User: The target is a secretion system C-terminal sorting domain-containing protein from unclassified Bacteroidota, possibly a single domain of it: MTDPCFNYTGVEENVSGTEDFSIFPNPTNGIFLIKSNNGINEIKIYNVLGEKIYKIKDCKQMKSIEINLSYYPKGVYFVKINDNNKIYTQKILIK

The starting binder is a nanobody: EVQLVESGGGVVQPGGSLRLSCVASRIDFRYRIFAWYRQTPGNQRDWLATIQSPSDTYYADSVKGRFTVSRDNAKNTVYLQMNSLRPEDTALYYCRDFLDDYWGQGTLVTVSS

Predicted starting complex, target first:
Amino acid sequence: MTDPCFNYTGVEENVSGTEDFSIFPNPTNGIFLIKSNNGINEIKIYNVLGEKIYKIKDCKQMKSIEINLSYYPKGVYFVKINDNNKIYTQKILIK
Amino acid sequence: EVQLVESGGGVVQPGGSLRLSCVASRIDFRYRIFAWYRQTPGNQRDWLATIQSPSDTYYADSVKGRFTVSRDNAKNTVYLQMNSLRPEDTALYYCRDFLDDYWGQGTLVTVSS
């Protein structure tokens, strides 16, 4: 990880992706897209034990990023997405 | 800064029950994901349960059927109901908001035989 671009400054949580962001497909075979209308600064992914298994920082404010977790165990994961000043979380199922 | 405060620990006989509470402050509680862990001296913290919503709960095999995690968003509180307690459940119990990696100070549970 070489993306030290943003400080976290505030939190407004969304439960599920709607107009601001989406994650698909869900369920997934491990490959999925994360789209955000506001741009993406950081993505963290956790297993149900609370272990962080994946992290990406992206200072480019990209609106779409493909994630590949096909080598990870099948099960439920939690995706945390950070833009400039909002944090979003979404449950994803890898089958 | 976010603070998590566990309470409800104490001494209980084997077979007894306790309800632990974890009160969160300075956090928008509604969409946070919380977990409970326990630790004995000299050992790693063991994961026990995770709750995202009232219907999205996950449990370690060692406590499934005996422990129930729940939450009350109006009170910014996560609960761990512990039933059928055993001496091996003696430990310091922690709650955690693992999306931002906040931990409480822990509450001690002693199951004395």

Where do they meet?

Advisor: The structures are predictions, and every binding outcome is computed from their interfaces rather than measured. Numbering runs sequentially along each chain, with no antibody scheme.

The site comprises the target's V48, L49 and G50 loop and its strand residues Y46, N47, V76, F78, K80, T89 and K91. The binder's Y37, W47, T50 and R96 hydrogen-bond to the loop's backbone, while several binder side chains gather around target F78. Binder D56 forms a salt bridge with target K91, and binder D100 forms one with target K80.

User: The first round pairs the binder edits Y31R in CDR1 and L99I in CDR3. What happens?

Advisor: The variant ranks about level with the start, which remains the best design so far. Y31 only grazes target T89, and arginine finds no lasting partner. L99 lies against target Y46, K80 and T89, with backbone hydrogen bonds to the first two. Isoleucine gives up Y46 and picks up target I87.

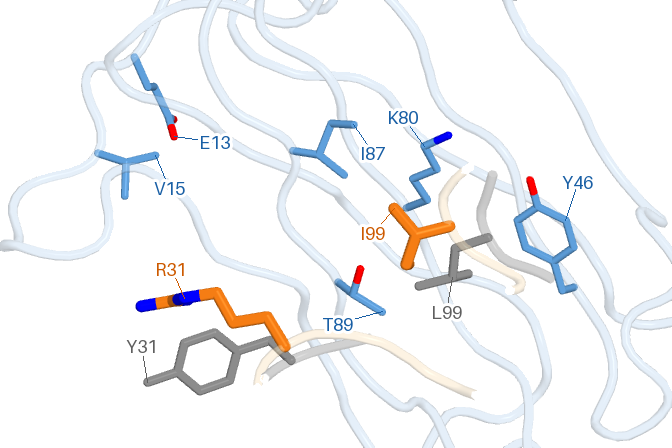
Y31R and L99I near target Y46, K80, I87 and T89, with old side chains gray, new ones orange and target residues blue. Dashes in these pictures mark polar contacts in a single prediction; the description keeps to bonds found in a majority of the models.

User: What about F98I in CDR3?

Advisor: It ranks higher and becomes the best design so far. Phenylalanine rests against target Y46, G50 and F78, whereas isoleucine keeps only G50 and F78. A smaller hydrophobic side chain may sit more comfortably between loop and strand.

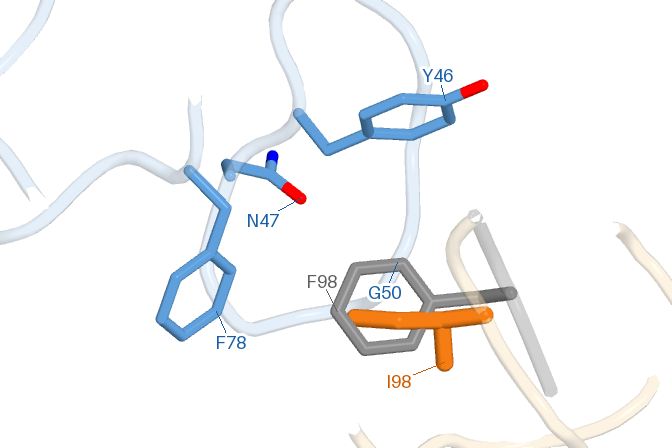
F98I beside target Y46, G50 and F78.

User: And T50M in CDR2?

Advisor: The calculation strongly disfavors it, so T50 stays. Threonine hydrogen-bonds to the backbone of target V48 and touches target F78. With methionine, no reliable binding arrangement is predicted. Its longer side chain has no hydroxyl and may crowd the loop.

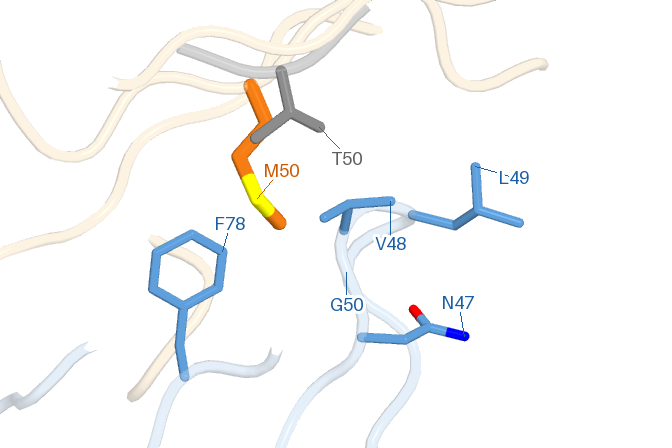
T50M with target V48, L49, G50 and F78.

User: How does L99I do alone, now that I98 is in place?

Advisor: It ranks far lower and is dropped. Isoleucine still touches target Y46 and K80 but loses T89 and the backbone hydrogen bond to K80, while binder Y58 gains contact with target F78. The first round has R31 and F98 alongside this edit, so its cost may depend on those residues.

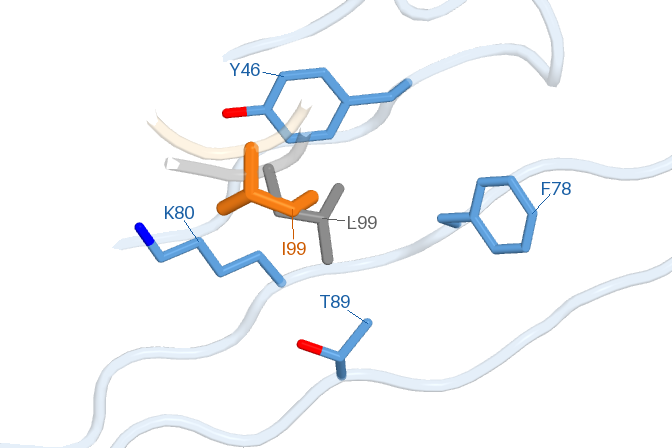
L99I among target Y46, F78, K80 and T89.

User: What does D56Y in CDR2 do?

Advisor: This variant ranks much lower, and D56 is retained. The salt bridge to target K91 gives way to a glancing contact from neutral tyrosine, which suggests that the negative charge matters here.

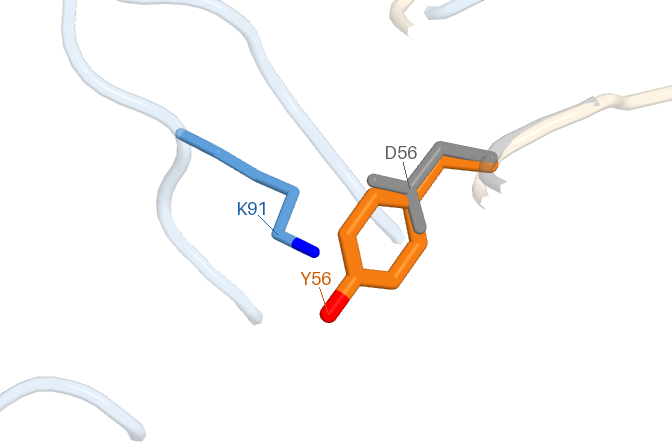
D56Y near target K91, with the old binder laid onto the new pose.

User: How about I33W in CDR1 with Y58F in CDR2?

Advisor: The pair is heavily disfavored and set aside. Position 33 still meets target F78, and position 58 still meets target V48 and V76. Binder I98, however, trades target F78 for Y46. Tryptophan's bulk may disturb the packing, but that cannot be separated from the loss of the tyrosine hydroxyl.

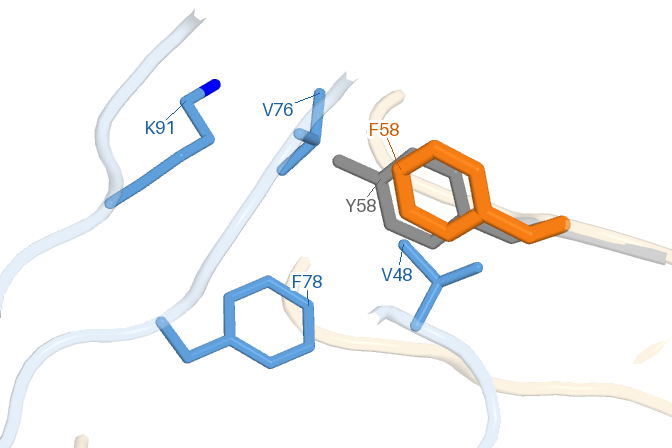
Y58F with target V48, V76, F78 and K91.

User: What comes of L99V?

Advisor: It ranks far below the best design so far, so leucine stays. Valine holds on to target K80 and T89 but loses Y46, and binder I98 leaves target F78. Binder Y31 gains a backbone hydrogen bond to target T89 and binder Y58 reaches F78, evidently without compensating. Valine may be too short for this spot.

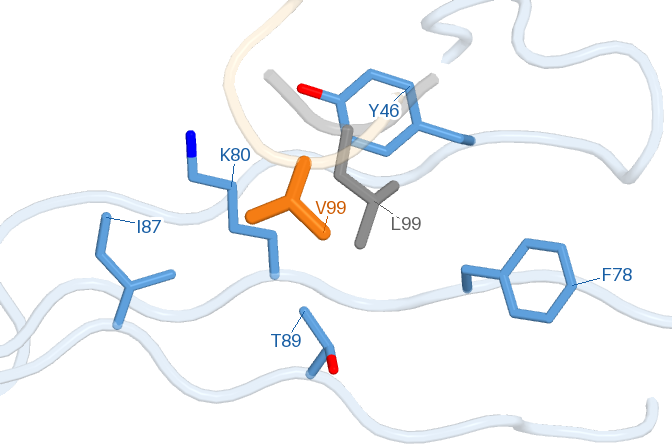
L99V near target Y46, K80 and T89.

User: And I33V together with T50F?

Advisor: The calculation disfavors them sharply, and neither is kept. Both original residues touch target F78, and T50 also bonds to the target loop, but the variant has no dependable predicted pose. Like T50M, T50F replaces a small hydroxyl-bearing residue with a larger hydrophobic one, though I33V may contribute too.

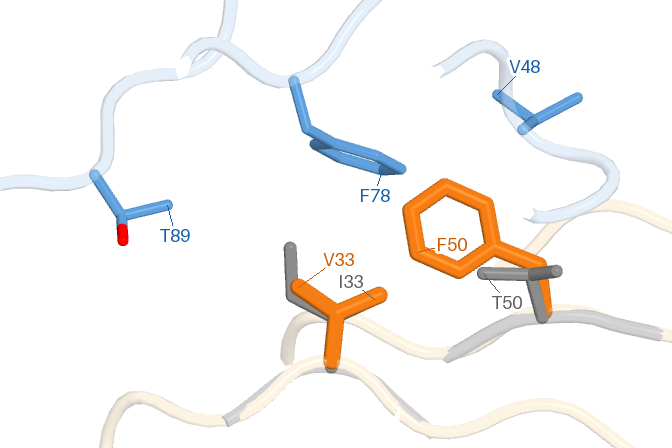
I33V and T50F near target V48, F78 and T89, with the variant laid onto the earlier design's pose.

User: How does Q52D in CDR2 fare?

Advisor: The calculation favors it, and it joins F98I in the best design so far. Aspartate preserves glutamine's contact with target F78 and adds a salt bridge to target K91. That lysine already pairs with binder D56, and a second acidic partner plausibly explains the gain.

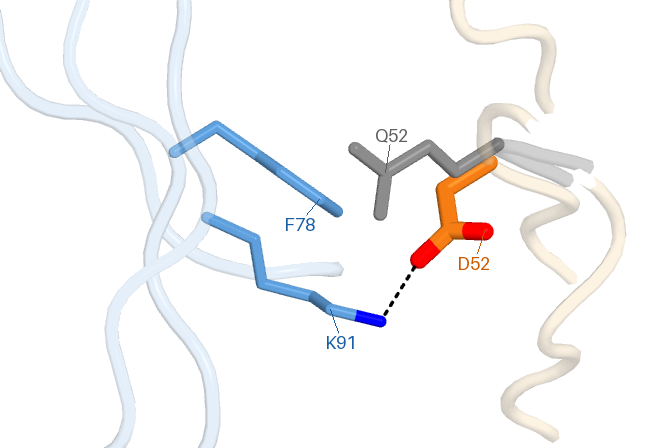
Q52D beside target F78 and K91.

User: What about R96E and I98V, both in CDR3?

Advisor: They rank far lower and are discarded. Beforehand, R96 hydrogen-bonds to the backbone of target G50, and I98 sits against target G50 and F78. Afterward, the binder cannot be placed with confidence. Glutamate cannot donate arginine's hydrogen bond and valine offers less surface, so either could be responsible.

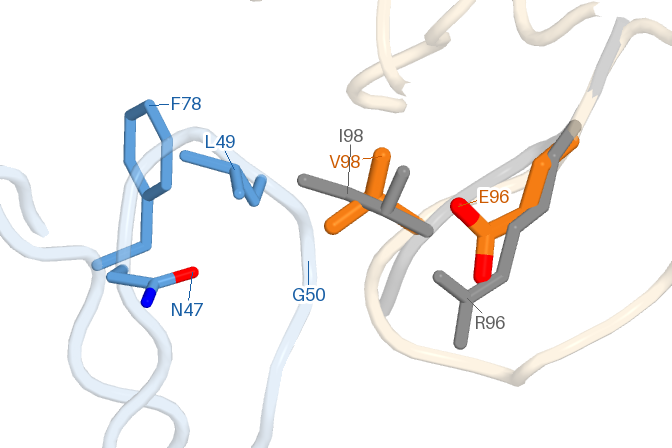
R96E and I98V with target L49, G50 and F78.

User: And Y58Q with L99E?

Advisor: This pair also ranks much lower and is left behind. Y58 covers target V48 and V76, and L99 covers target Y46 and T89, but the variant's pose is too uncertain to describe. Polar replacements probably suit these largely nonpolar contacts poorly, although neither edit is tested alone.

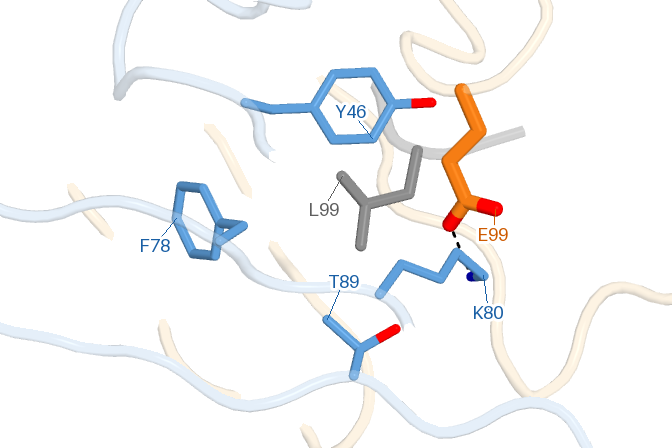
L99E near target Y46, F78, K80 and T89.

User: What happens with I98Y plus L99M?

Advisor: The combination is strongly disfavored, so I98 and L99 remain. Tyrosine keeps the contacts with target G50 and F78 and adds hydrogen bonds to the backbone of V48 and G50. Methionine exchanges target Y46 for I87, and the binder shifts on the target. The extra bonds may come at the expense of overall fit.

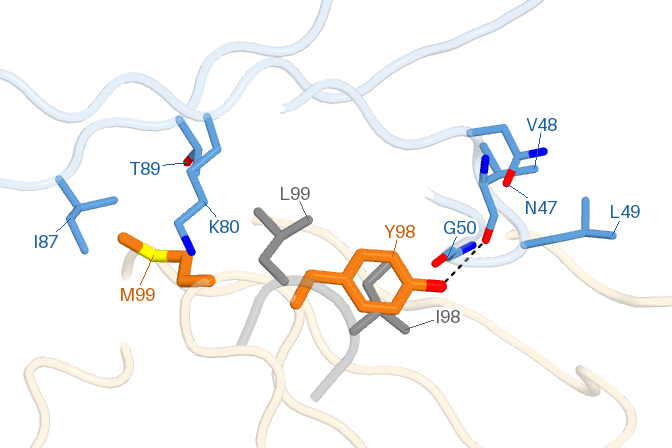
I98Y and L99M with target V48, G50, K80, I87 and T89.

User: How do D56N and L99F do together?

Advisor: They rank lower and are not carried forward. Asparagine loses the salt bridge and only brushes target K91. Phenylalanine spreads over target Y46, F78, V79, K80 and T89 but lacks leucine's backbone hydrogen bond to K80. Binder Y58 gains target F78, while binder I98 moves from F78 to Y46. The lost charge echoes D56Y, but the repacking could also matter.

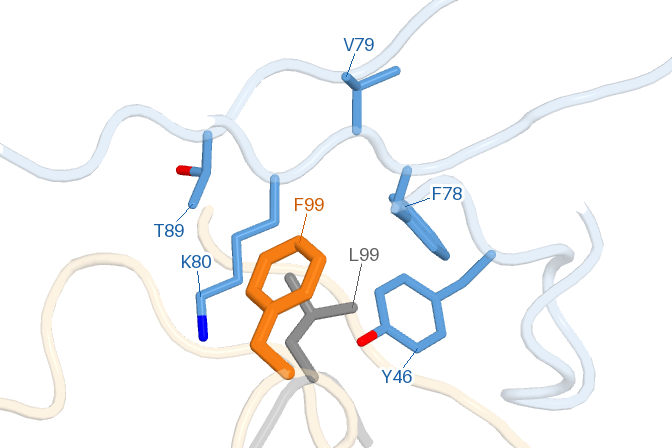
L99F among target Y46, F78, V79, K80 and T89.

User: What about R96T by itself?

Advisor: The calculation disfavors it, and R96 stays. Threonine loses the hydrogen bond to target G50 and makes no stable contact. As the binder shifts, its W47 loses the bond to target V48, its I98 leaves target F78, and its L99 leaves target T89. Arginine's long reach seems to help set the binder's orientation.

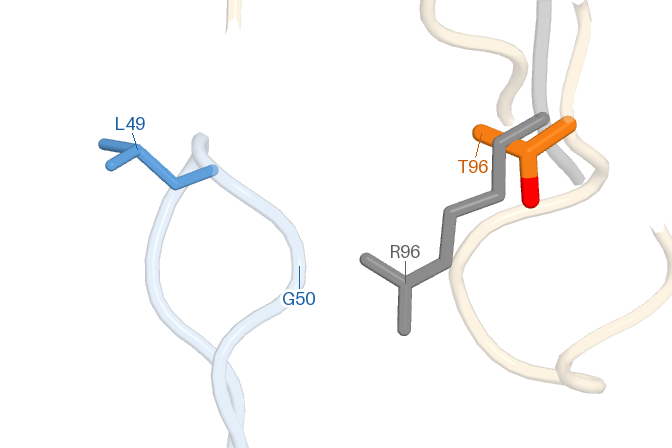
R96T beside target L49 and G50.

User: And Y31E in CDR1 with P54E in CDR2?

Advisor: The pair ranks higher, and both edits enter the best design so far. Neither original residue has a persistent target contact at this stage. E31 has none either, but E54 forms another salt bridge with target K91. That makes P54E the likelier contributor, though no variant isolates it.

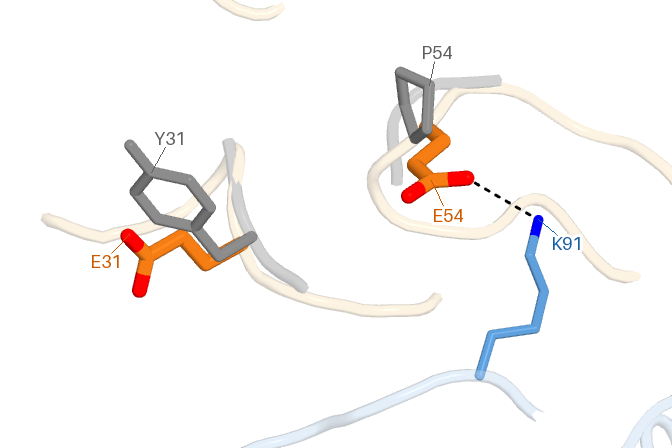
Y31E and P54E with target K91.

User: What does I33G do?

Advisor: It ranks far lower, so I33 is kept. Glycine has no side chain to lay against target F78, and binder W47 also loses its hydrogen bond to target V48. Isoleucine's packing may help steady the neighboring contacts.

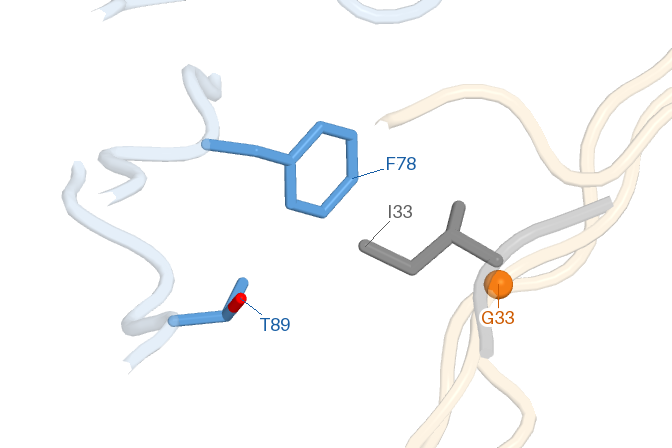
I33G near target F78 and T89.

User: Which design comes out best overall?

Advisor: The one carrying Y31E, Q52D, P54E and F98I, which ranks far higher than the start and has a confidently predicted interface: EVQLVESGGGVVQPGGSLRLSCVASRIDFRERIFAWYRQTPGNQRDWLATIDSESDTYYADSVKGRFTVSRDNAKNTVYLQMNSLRPEDTALYYCRDILDDYWGQGTLVTVSS

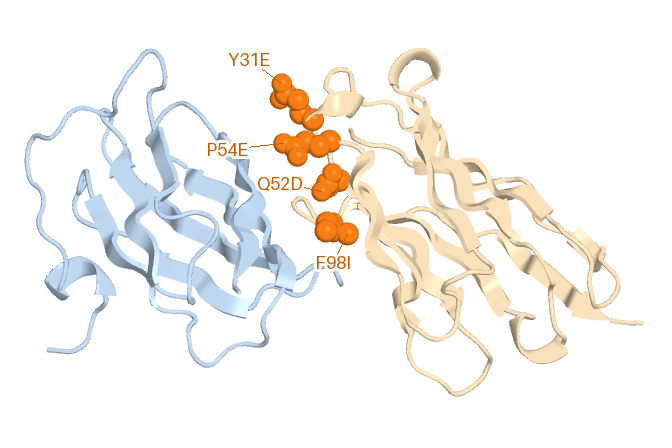
The whole final complex, with the target pale blue, the binder pale orange and side chains that differ from the start as orange spheres.

User: What does this target want from a binder?

Advisor: The predictions favor hydrogen-bond donors facing the backbone of the target's V48 to G50 loop: framework Y37 and W47, a small T50 and a long R96. Beside these, they favor medium-sized aliphatic side chains, with binder I33 and I98 on target F78 and binder L99 across target Y46, F78 and T89. The binder's aromatic W47 and Y58 cover target V48, L49 and V76 between them. Acidic residues suit the lysines, with binder D52, E54 and D56 around target K91 and binder D100 at target K80.

The calculation disfavors variants that enlarge binder position 50, neutralize D56, replace R96 or strip away the side chain at 33. No variant replacing L99 ranks higher, and those adding aromatic bulk at 33, 98 or 99 rank lower, though each of these carries a second edit. Extra contacts appear to help predicted binding most when they leave the existing fit intact.